Target, a phosphopantetheinyl transferase-like protein from Hyphomicrobium: MSLRDLDVVFVDLDASRALLEHEEASTPRLSPSDRLRVDRLSGDPVRQARWRASRIATRIVLERWAGRSVRGAEFEIAAGGRPSLGDGLPHFNVSHTASVALIAVCQMSPVGVDVECQRTLSMSSERRRRIVAAADDLASVGALNPESDVDVLRAWVRLEAIAKARGSGIGVLLTEEGVIGGANRSTRETEKPSLASAALDVAPPYIAAIAADTLPSAISVRRFPARVEALQDFLR

Starting nanobody binder, numbered sequentially along the chain: QVQLQESGGGLVQAGGSLRLSCAASGSSFSIKKAGWYRQAPGKQREFVAISYDDDINYAGSVKGRFTISRDNAKNTVYLQMNSLEPEDTAVYYCNVLINFQPYWGQGTQVTVSA

Co-folded model of the target and the binder:
């Protein structure tokens, strides 16, 4: 049961684009607001194509979980600025970076995901240590080396996933509550219920994490197919 | 050191428009996440608009009236506010994430008279 309450989907937005556009053409799922947003991106065709592909993929995955009634529907905007299906429907979260998207759907609780592309970080040793220490404090990540860019990114995506699952605004958890900024580490965060979080096994060069109230002990990351023939089995 | 310069606030009559700007000065950076928040007297700071990885979302109370945008060449984030209502009166704060470090503006007052 718990494994069937969670779906985590990784999308290569370039590789799956042809499939996604074919699906949208035959079965439109984008909302009026989505289409307006695509139009506003017309000055940057690559960015436009990736955003459109990401939203189509998100809506395909959401329809599997929430039914045909959400097709083309406007998302509600929850506290903190994230889109939502609304009360009584599954929770979801999406993270984009470069040419990929990460989509999580959780029936039981709010969910947060984050994905980053591995890269060289121009960051002070002090800030590296604060990020790594905050991840250990909030999620017991442990054994991360603040001098390793990969490990700093591992800590970062974990913290972002947790912040998203809590419904915190971007920068609020990481600034006002002092997780990274070195502010009060005292009782406030220890008074909140702990979230479950985990690293997600995604292909290099991506680093990703998920957070929710509870998580299964093993989490499968499904890859959105690139070929139309594979879509029916993926949605099963 | 990155510094944020907010501008464009002021007094406007209901139905009017304002455009807020938030320019990041210092080293050349790409802004990865950007947002606008507001705080009315006696209320908690609330979300207005966010732009993250080209995903743009608005609070329900401003959707269709406000538009967030950014110009990465100028390291500037904008909030175009149309059809302003007295309930939009607040101090508006920009928030940007540059190189994994969050920055907040000092706030700019927007006052909408009936």
């Amino acid at each position: 049961m718990s494994l069937r309450d969670l779906d985590v989907v990784f999308v290569d937005l370039d590789a799956s684009r042809a499939l996604l556009e074919h699906e949208e053409a035959s079965t439109p799922r984008l909302s009026p607001s989505d289409r307006l947003r695509v139009d506003r991106l017309s000055g940057d065709p690559v960015r436009q194509a990736r955003w459109r592909a990401s939203r189509i993929a998100t809506r395909i995955v959401l329809e599997r979980w929430a039914g045909r009634s959400v097709r083309g529907a406007e998302f509600e905007i929850a506290a903190g600025g994230r889109p939502s299906l609304g009360d009584g429907l599954p929770h979801f979260n999406v993270s984009h970076t470069a040419s990929v998207a990460l989509i999580a759907v959780c029936q039981m609780s709010p969910v947060g995901v984050d994905v980053e592309c591995q890269r060289t970080l121009s960051m002070s040793s002090e800030r590296r240590r604060r990020i790594v220490a905050a991840a250990d404090d909030l999620a017991s990540v442990g054994a991360l080396n603040p001098e390793s860019d990969v490990d700093v990114l591992r800590a970062w995506v974990r913290l972002e996933a947790i912040a998203k699952a809590r419904g915190s605004g971007i920068g609020v958890l990481l600034t006002e509550e002092g997780v990274i900024g070195g502010a009060n580490r005292s009782t406030r965060e220890t008074e909140k219920p702990s979230l479950a979080s985990a690293a997600l096994d995604v292909a290099p060069p991506y680093i990703a994490a998920i957070a929710a109230d509870t998580l299964p002990s093993a989490i499968s990351v499904r890859r959105f197919p690139a070929r139309v023939e594979a879509l029916q089995d993926f949605l099963r | 050191q990155v510094q944020l310069q907010e501008s464009g606030g002021g007094l406007v009559q209901a139905g009017g428009s304002l455009r807020l700007s938030c320019a990041a000065s210092g080293s050349s950076f790409s802004i990865k996440k950007a947002g606008w928040y507001r705080q009315a007297p006696g209320k908690q700071r609330e979300f207005v608009a966010i732009s993250y990885d080209d995903d743009i979302n608005y609070a329900g109370s401003v959707k269709g009236r406000f538009t967030i945008s950014r110009d990465n060449a100028k390291n500037t984030v904008y909030l175009q506010m149309n059809s302003l209502e007295p309930e939009d009166t607040a101090v508006y704060y920009c928030n940007v994430l540059i190189n994994f470090q969050p920055y907040w503006g000092q706030g700019t007052q927007v006052t909408v008279s009936a």

All structures and binding outcomes here came from predictions of the interface, and none was measured.

## Trial 1: L97I

Binder L97, in CDR3, packed against target W156. Swapping in L97I was predicted to leave an about equally good binder, and it was not kept. Isoleucine preserved the contact despite a shift in pose, suggesting that either aliphatic shape suited this spot.

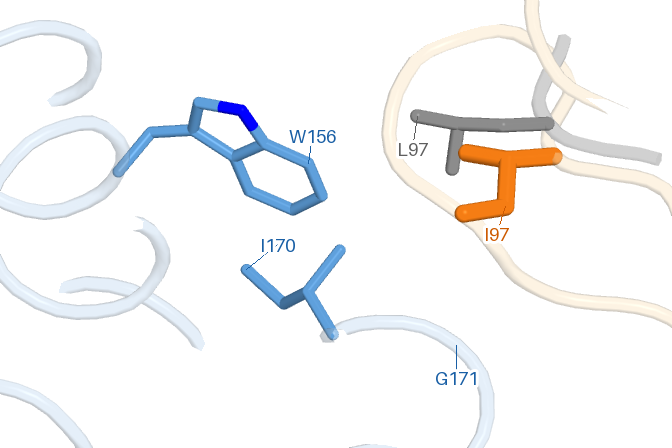
L97I beside target W156, I170 and G171, with the old side chain gray, the new one orange and target residues blue. These views use one predicted model apiece and draw its polar contacts as dashes; only those that persist from model to model count as bonds in the text.

## Trial 2: D54F

Binder D54, in CDR2, formed a salt bridge with target R47, packed against R47 and W51, and made backbone hydrogen bonds with R37 and W51. D54F destabilized the modelled complex and was dropped. The variant could not be placed reliably, but removing an acid from these arginine-bearing helices was a plausible cause.

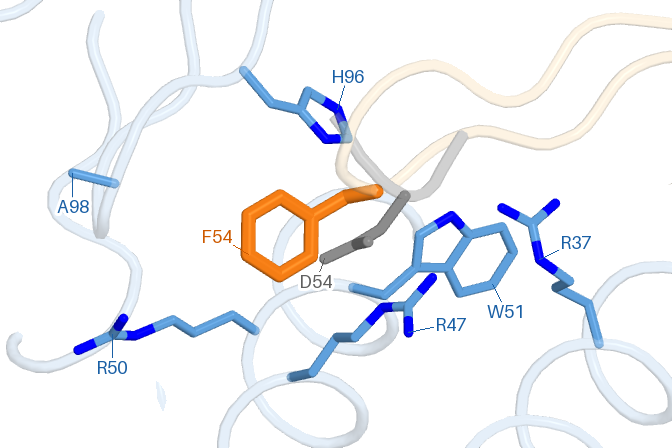
D54F, laid onto the earlier pose, with target R37, R47 and W51.

## Trial 3: D53R

Binder D53, also in CDR2, only grazed target H96. D53R likely disfavored complex formation by a wide predicted margin and was discarded. No dependable pose emerged, and the faint original contact did not explain so large a loss.

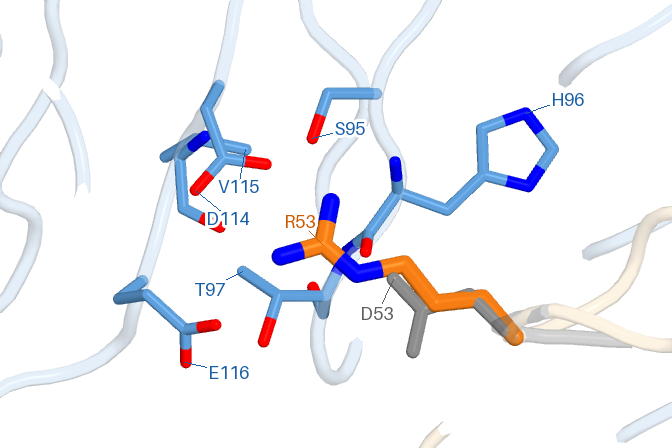
D53R, laid onto the earlier pose, with target H96, D114 and E116.

## Trial 4: Q101V

Binder Q101, in CDR3, lay against target R127. The Q101V variant, set against the baseline, was a weaker predicted binder and was not retained. Its placement was uncertain, though valine may have been too short to cover the arginine.

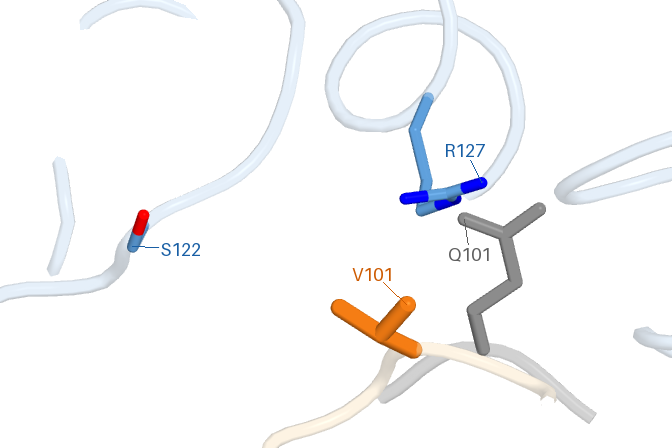
Q101V with target S122 and R127.

## Trial 5: K32E

Binder K32, in CDR1, formed a salt bridge with target E116 but sat near the like-charged R119. With K32E, the binder was predicted to hold the target more firmly, and this became the baseline. E32 made no persistent contact, while binder F29 gained packing on target S122 and binder I50 on target G81. Relief of repulsion from R119 may have outweighed the lost salt bridge.

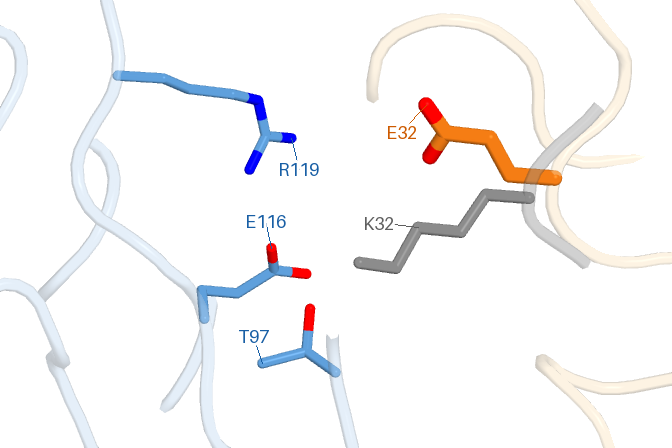
K32E with target T97, E116 and R119.

## Trial 6: Q101W

In the new baseline, binder Q101 packed against target R127 and hydrogen-bonded to it. Swapping in Q101W gave a stronger predicted binder and was carried forward. Tryptophan spread across target R127, R130, I131 and I180, and binder Y103 gained a hydrogen bond to R127. The broad indole ring probably covered arginine stems and hydrophobic surface that neither glutamine nor valine could span.

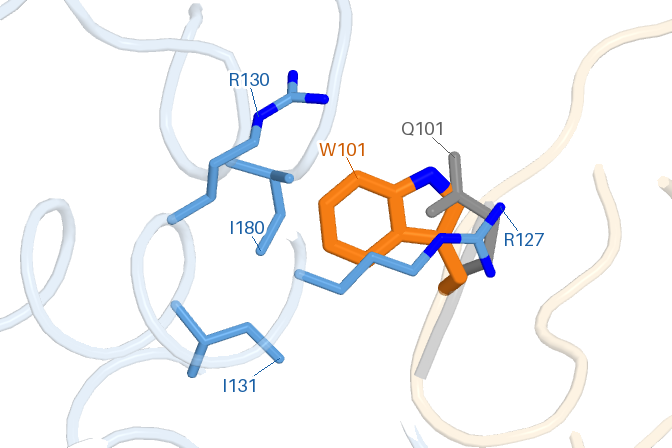
Q101W with target R127, R130, I131 and I180.

## Trial 7: F100M

Binder F100, in CDR3, contacted target L121, M123, L153 and W156, along with the charged E116 and R119. F100M stabilized the modelled complex and joined the baseline. Methionine kept the hydrophobic contacts and no longer touched the charged pair. Its flexible chain may have fitted the nonpolar pocket without crowding the polar rim.

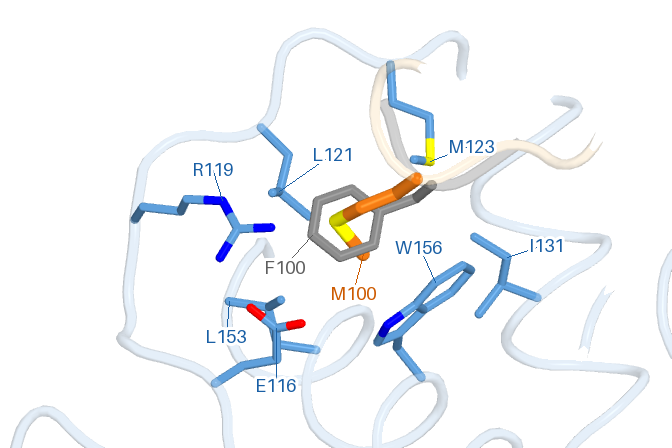
F100M with target E116, R119, L121, M123, L153 and W156.

## Trial 8: D54F

In the K32E/F100M/Q101W baseline, binder D54 still paired with target R47, packed against R47 and W51, and made a backbone hydrogen bond with R37. D54F was again predicted to disfavor complex formation and was dropped. Phenylalanine packed against target L41, R47 and W51, and binder D55 gained a salt bridge with target R37. These gains apparently did not repay the loss of the aspartate's polar interactions.

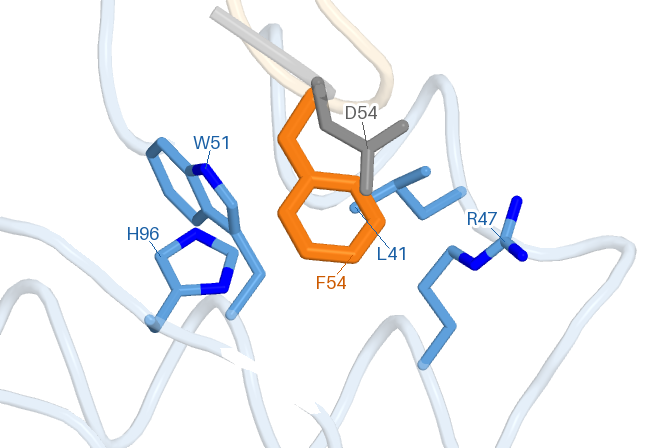
D54F with target L41, R47, W51 and H96.

## Trial 9: N95E

Binder N95, at the base of CDR3, brushed target G171. The N95E variant was a roughly equivalent predicted binder, so the baseline stood. Glutamate found no lasting partner, consistent with a position that contributed little directly.

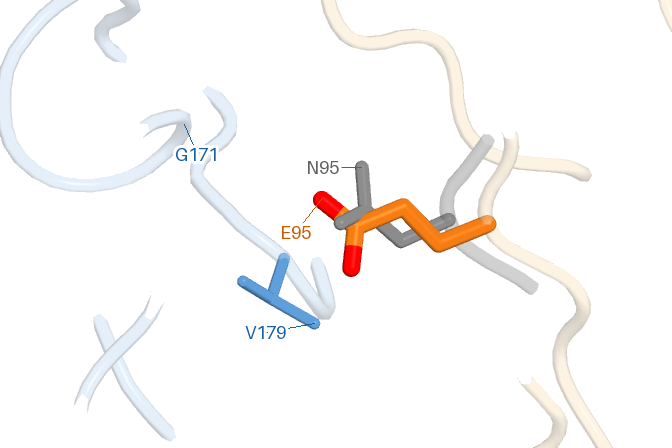
N95E with target G171 and V179.

## Trial 10: P102E

Binder P102, in CDR3, rested on target G171 and L174. With P102E, the binder was expected to hold the target less firmly, and proline stayed. Glutamate packed against target V172 and made a backbone-to-backbone hydrogen bond with L174. That bond may not have offset losing proline's rigidity and placing a charge on a nonpolar surface.

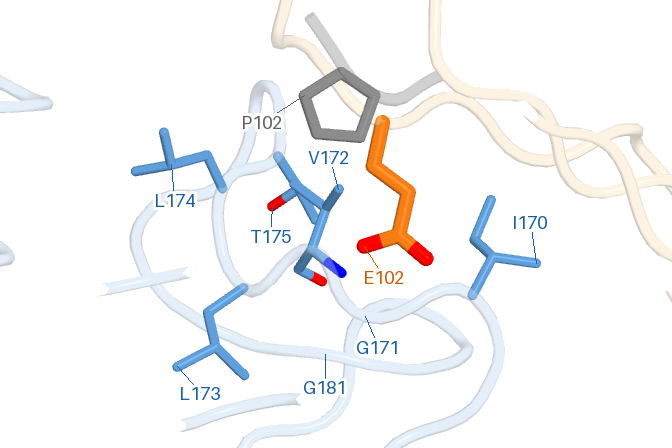
P102E with target G171, V172 and L174.

## Trial 11: P102K

Lysine was next placed at binder P102, whose ring lay on target G171 and L174. Swapping in P102K left a weaker predicted binder and was not adopted. Lysine touched G171 but lost L174. Since both charges fared worse, proline's compact nonpolar ring or its restraint of the loop probably mattered more than the sign of the charge.

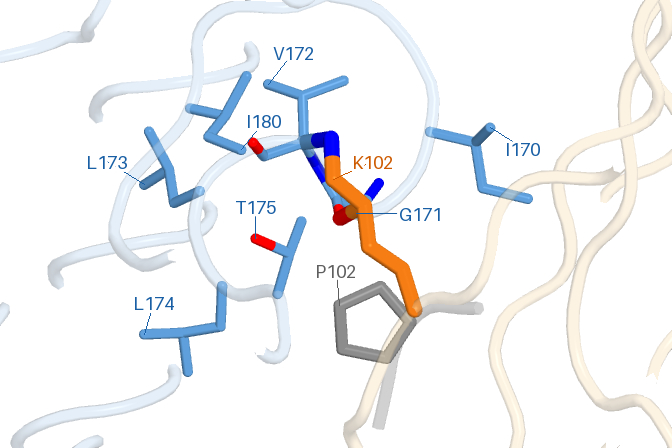
P102K with target G171, V172 and L174.

## Trial 12: N57G

Binder N57, in CDR2, packed against target I77 and hydrogen-bonded to the backbone of G81. N57G left the modelled complex about as stable as before and was not taken forward. Glycine scarcely reached G81, and binder F47 lost its contact with target I77. Either these interactions mattered little, or gains elsewhere, including binder Y52 against target R82, compensated.

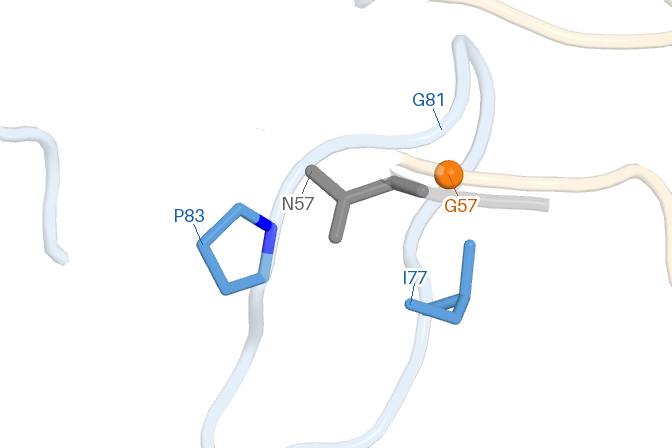
N57G with target I77, G81 and P83.

## Trial 13: Y52N

In this baseline, binder Y52 of CDR2 made only glancing contact with target G169. Y52N likely left complex formation unaffected, according to the prediction, and tyrosine was retained. Asparagine lightly touched target R37. Binder D53 gained backbone hydrogen bonds with target R37 and R47 while binder D54 and D55 lost contacts, so the loop seemed to trade interactions evenly.

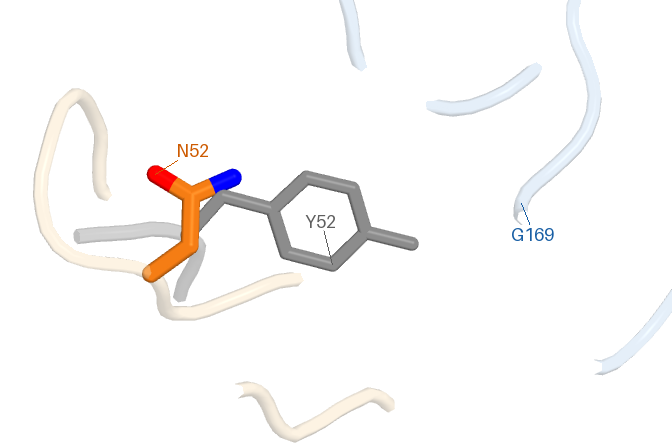
Y52N with target G169.

## Trial 14: M100R

Binder M100 sat among target L121, M123, L153 and W156. The M100R variant, set against the baseline, was a far weaker predicted binder and was rejected. Arginine formed a salt bridge with target E116 but approached R119 and lost L121 and L153. As with lysine at binder position 32, pairing with E116 brought a positive charge near R119, and here it probably also left the hydrophobic pocket poorly filled.

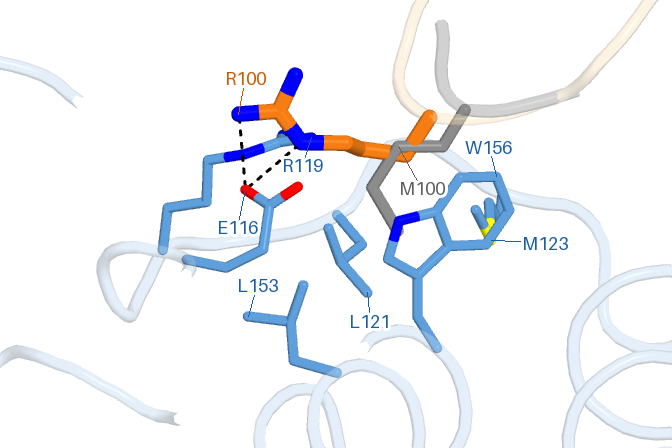
M100R with target E116, R119, L121, M123, L153 and W156.

## Trial 15: N99D

Binder N99, in CDR3, hydrogen-bonded to the backbone of target S122. With N99D, the binder held the target less firmly in the prediction, and the baseline was unchanged. The pose shifted, and aspartate only skimmed target S122 and M123. The likely cause was loss of the amide, which can donate a hydrogen bond where a carboxylate cannot.

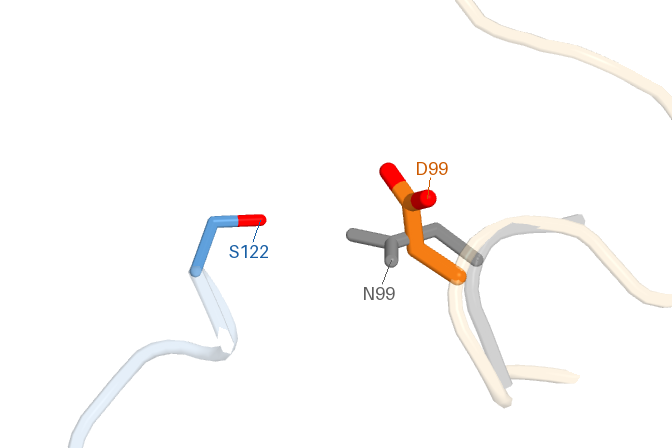
N99D with target S122.

## Trial 16: W101R

Binder W101 covered target R127, R130 and I131. Swapping in W101R was predicted to leave a much weaker binder, and tryptophan was kept. Arginine packed only against the like-charged R127, and binder Y103 lost its hydrogen bond to that residue. Repulsion probably compounded the loss of broad packing.

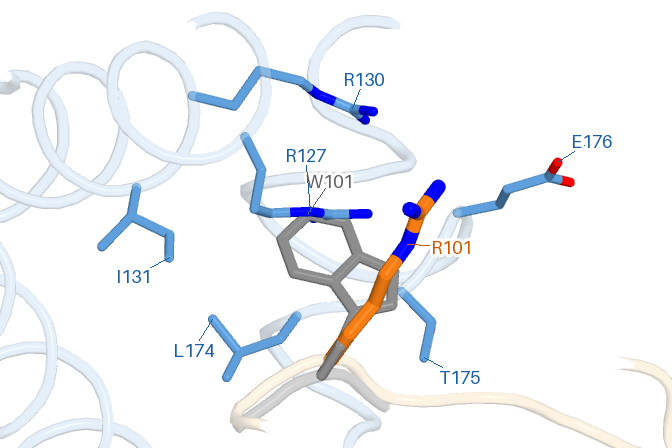
W101R with target R127, R130 and I131.

## Trial 17: N57K

Binder N57 again began against target I77, hydrogen-bonded to the G81 backbone. N57K destabilized the modelled complex and was set aside. Lysine packed along target I77, G81, R82 and P83. Glycine had also given up the hydrogen bond without a clear penalty, so lysine's bulk or its positive charge near R82 was the likelier cause.

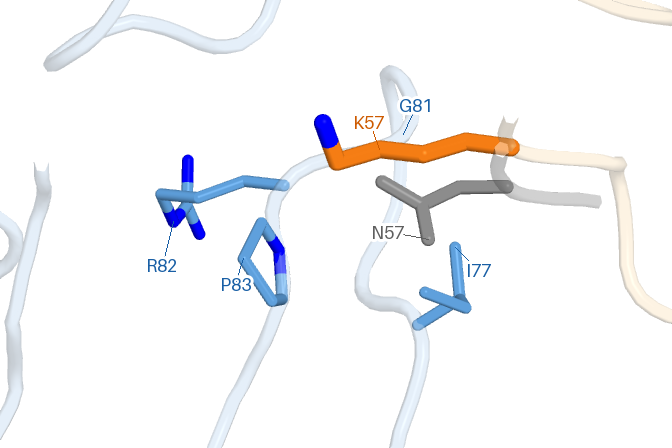
N57K with target I77, G81, R82 and P83.

## The resulting design

The best design, K32E/F100M/Q101W, was predicted to bind far better than the starting nanobody, although its modelled interface was only moderately confident.

Final sequence: QVQLQESGGGLVQAGGSLRLSCAASGSSFSIEKAGWYRQAPGKQREFVAISYDDDINYAGSVKGRFTISRDNAKNTVYLQMNSLEPEDTAVYYCNVLINMWPYWGQGTQVTVSA

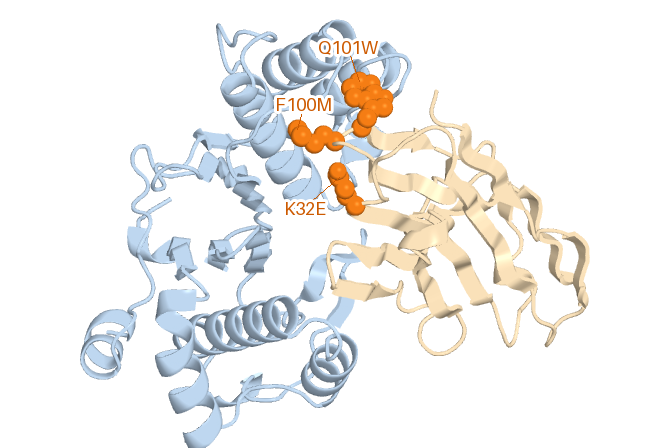
The whole final complex, with the target pale blue, the binder pale orange and side chains that differ from the start as orange spheres.

## What the predictions favored

CDR3 carried much of the modelled interface. The predictions favored a flexible hydrophobic side chain at binder position 100, among target L121, M123, L153 and W156, and a large aromatic at 101, across target R127, R130 and I131. Flanking these, they preferred an amide at binder position 99 for the target S122 backbone and proline at 102 against target G171 and L174. Leucine or isoleucine served at binder position 97, against target W156.

In CDR2, the predictions favored aspartate at binder position 54, paired with target R47, while positions 52 and 57 tolerated smaller residues. Binder K33 paired with target E160, and binder F47 packed against target I77, G80 and G81, but neither was varied.

The main feature to avoid was positive charge on this arginine-rich surface. Lysine or arginine was disfavored at binder positions 32, 53, 57, 100, 101 and 102, even where it formed a salt bridge with target E116. Acids were no general remedy: glutamate was favored over lysine at binder position 32, but an acid made no clear difference at 95 and weakened predicted binding at 99 and 102.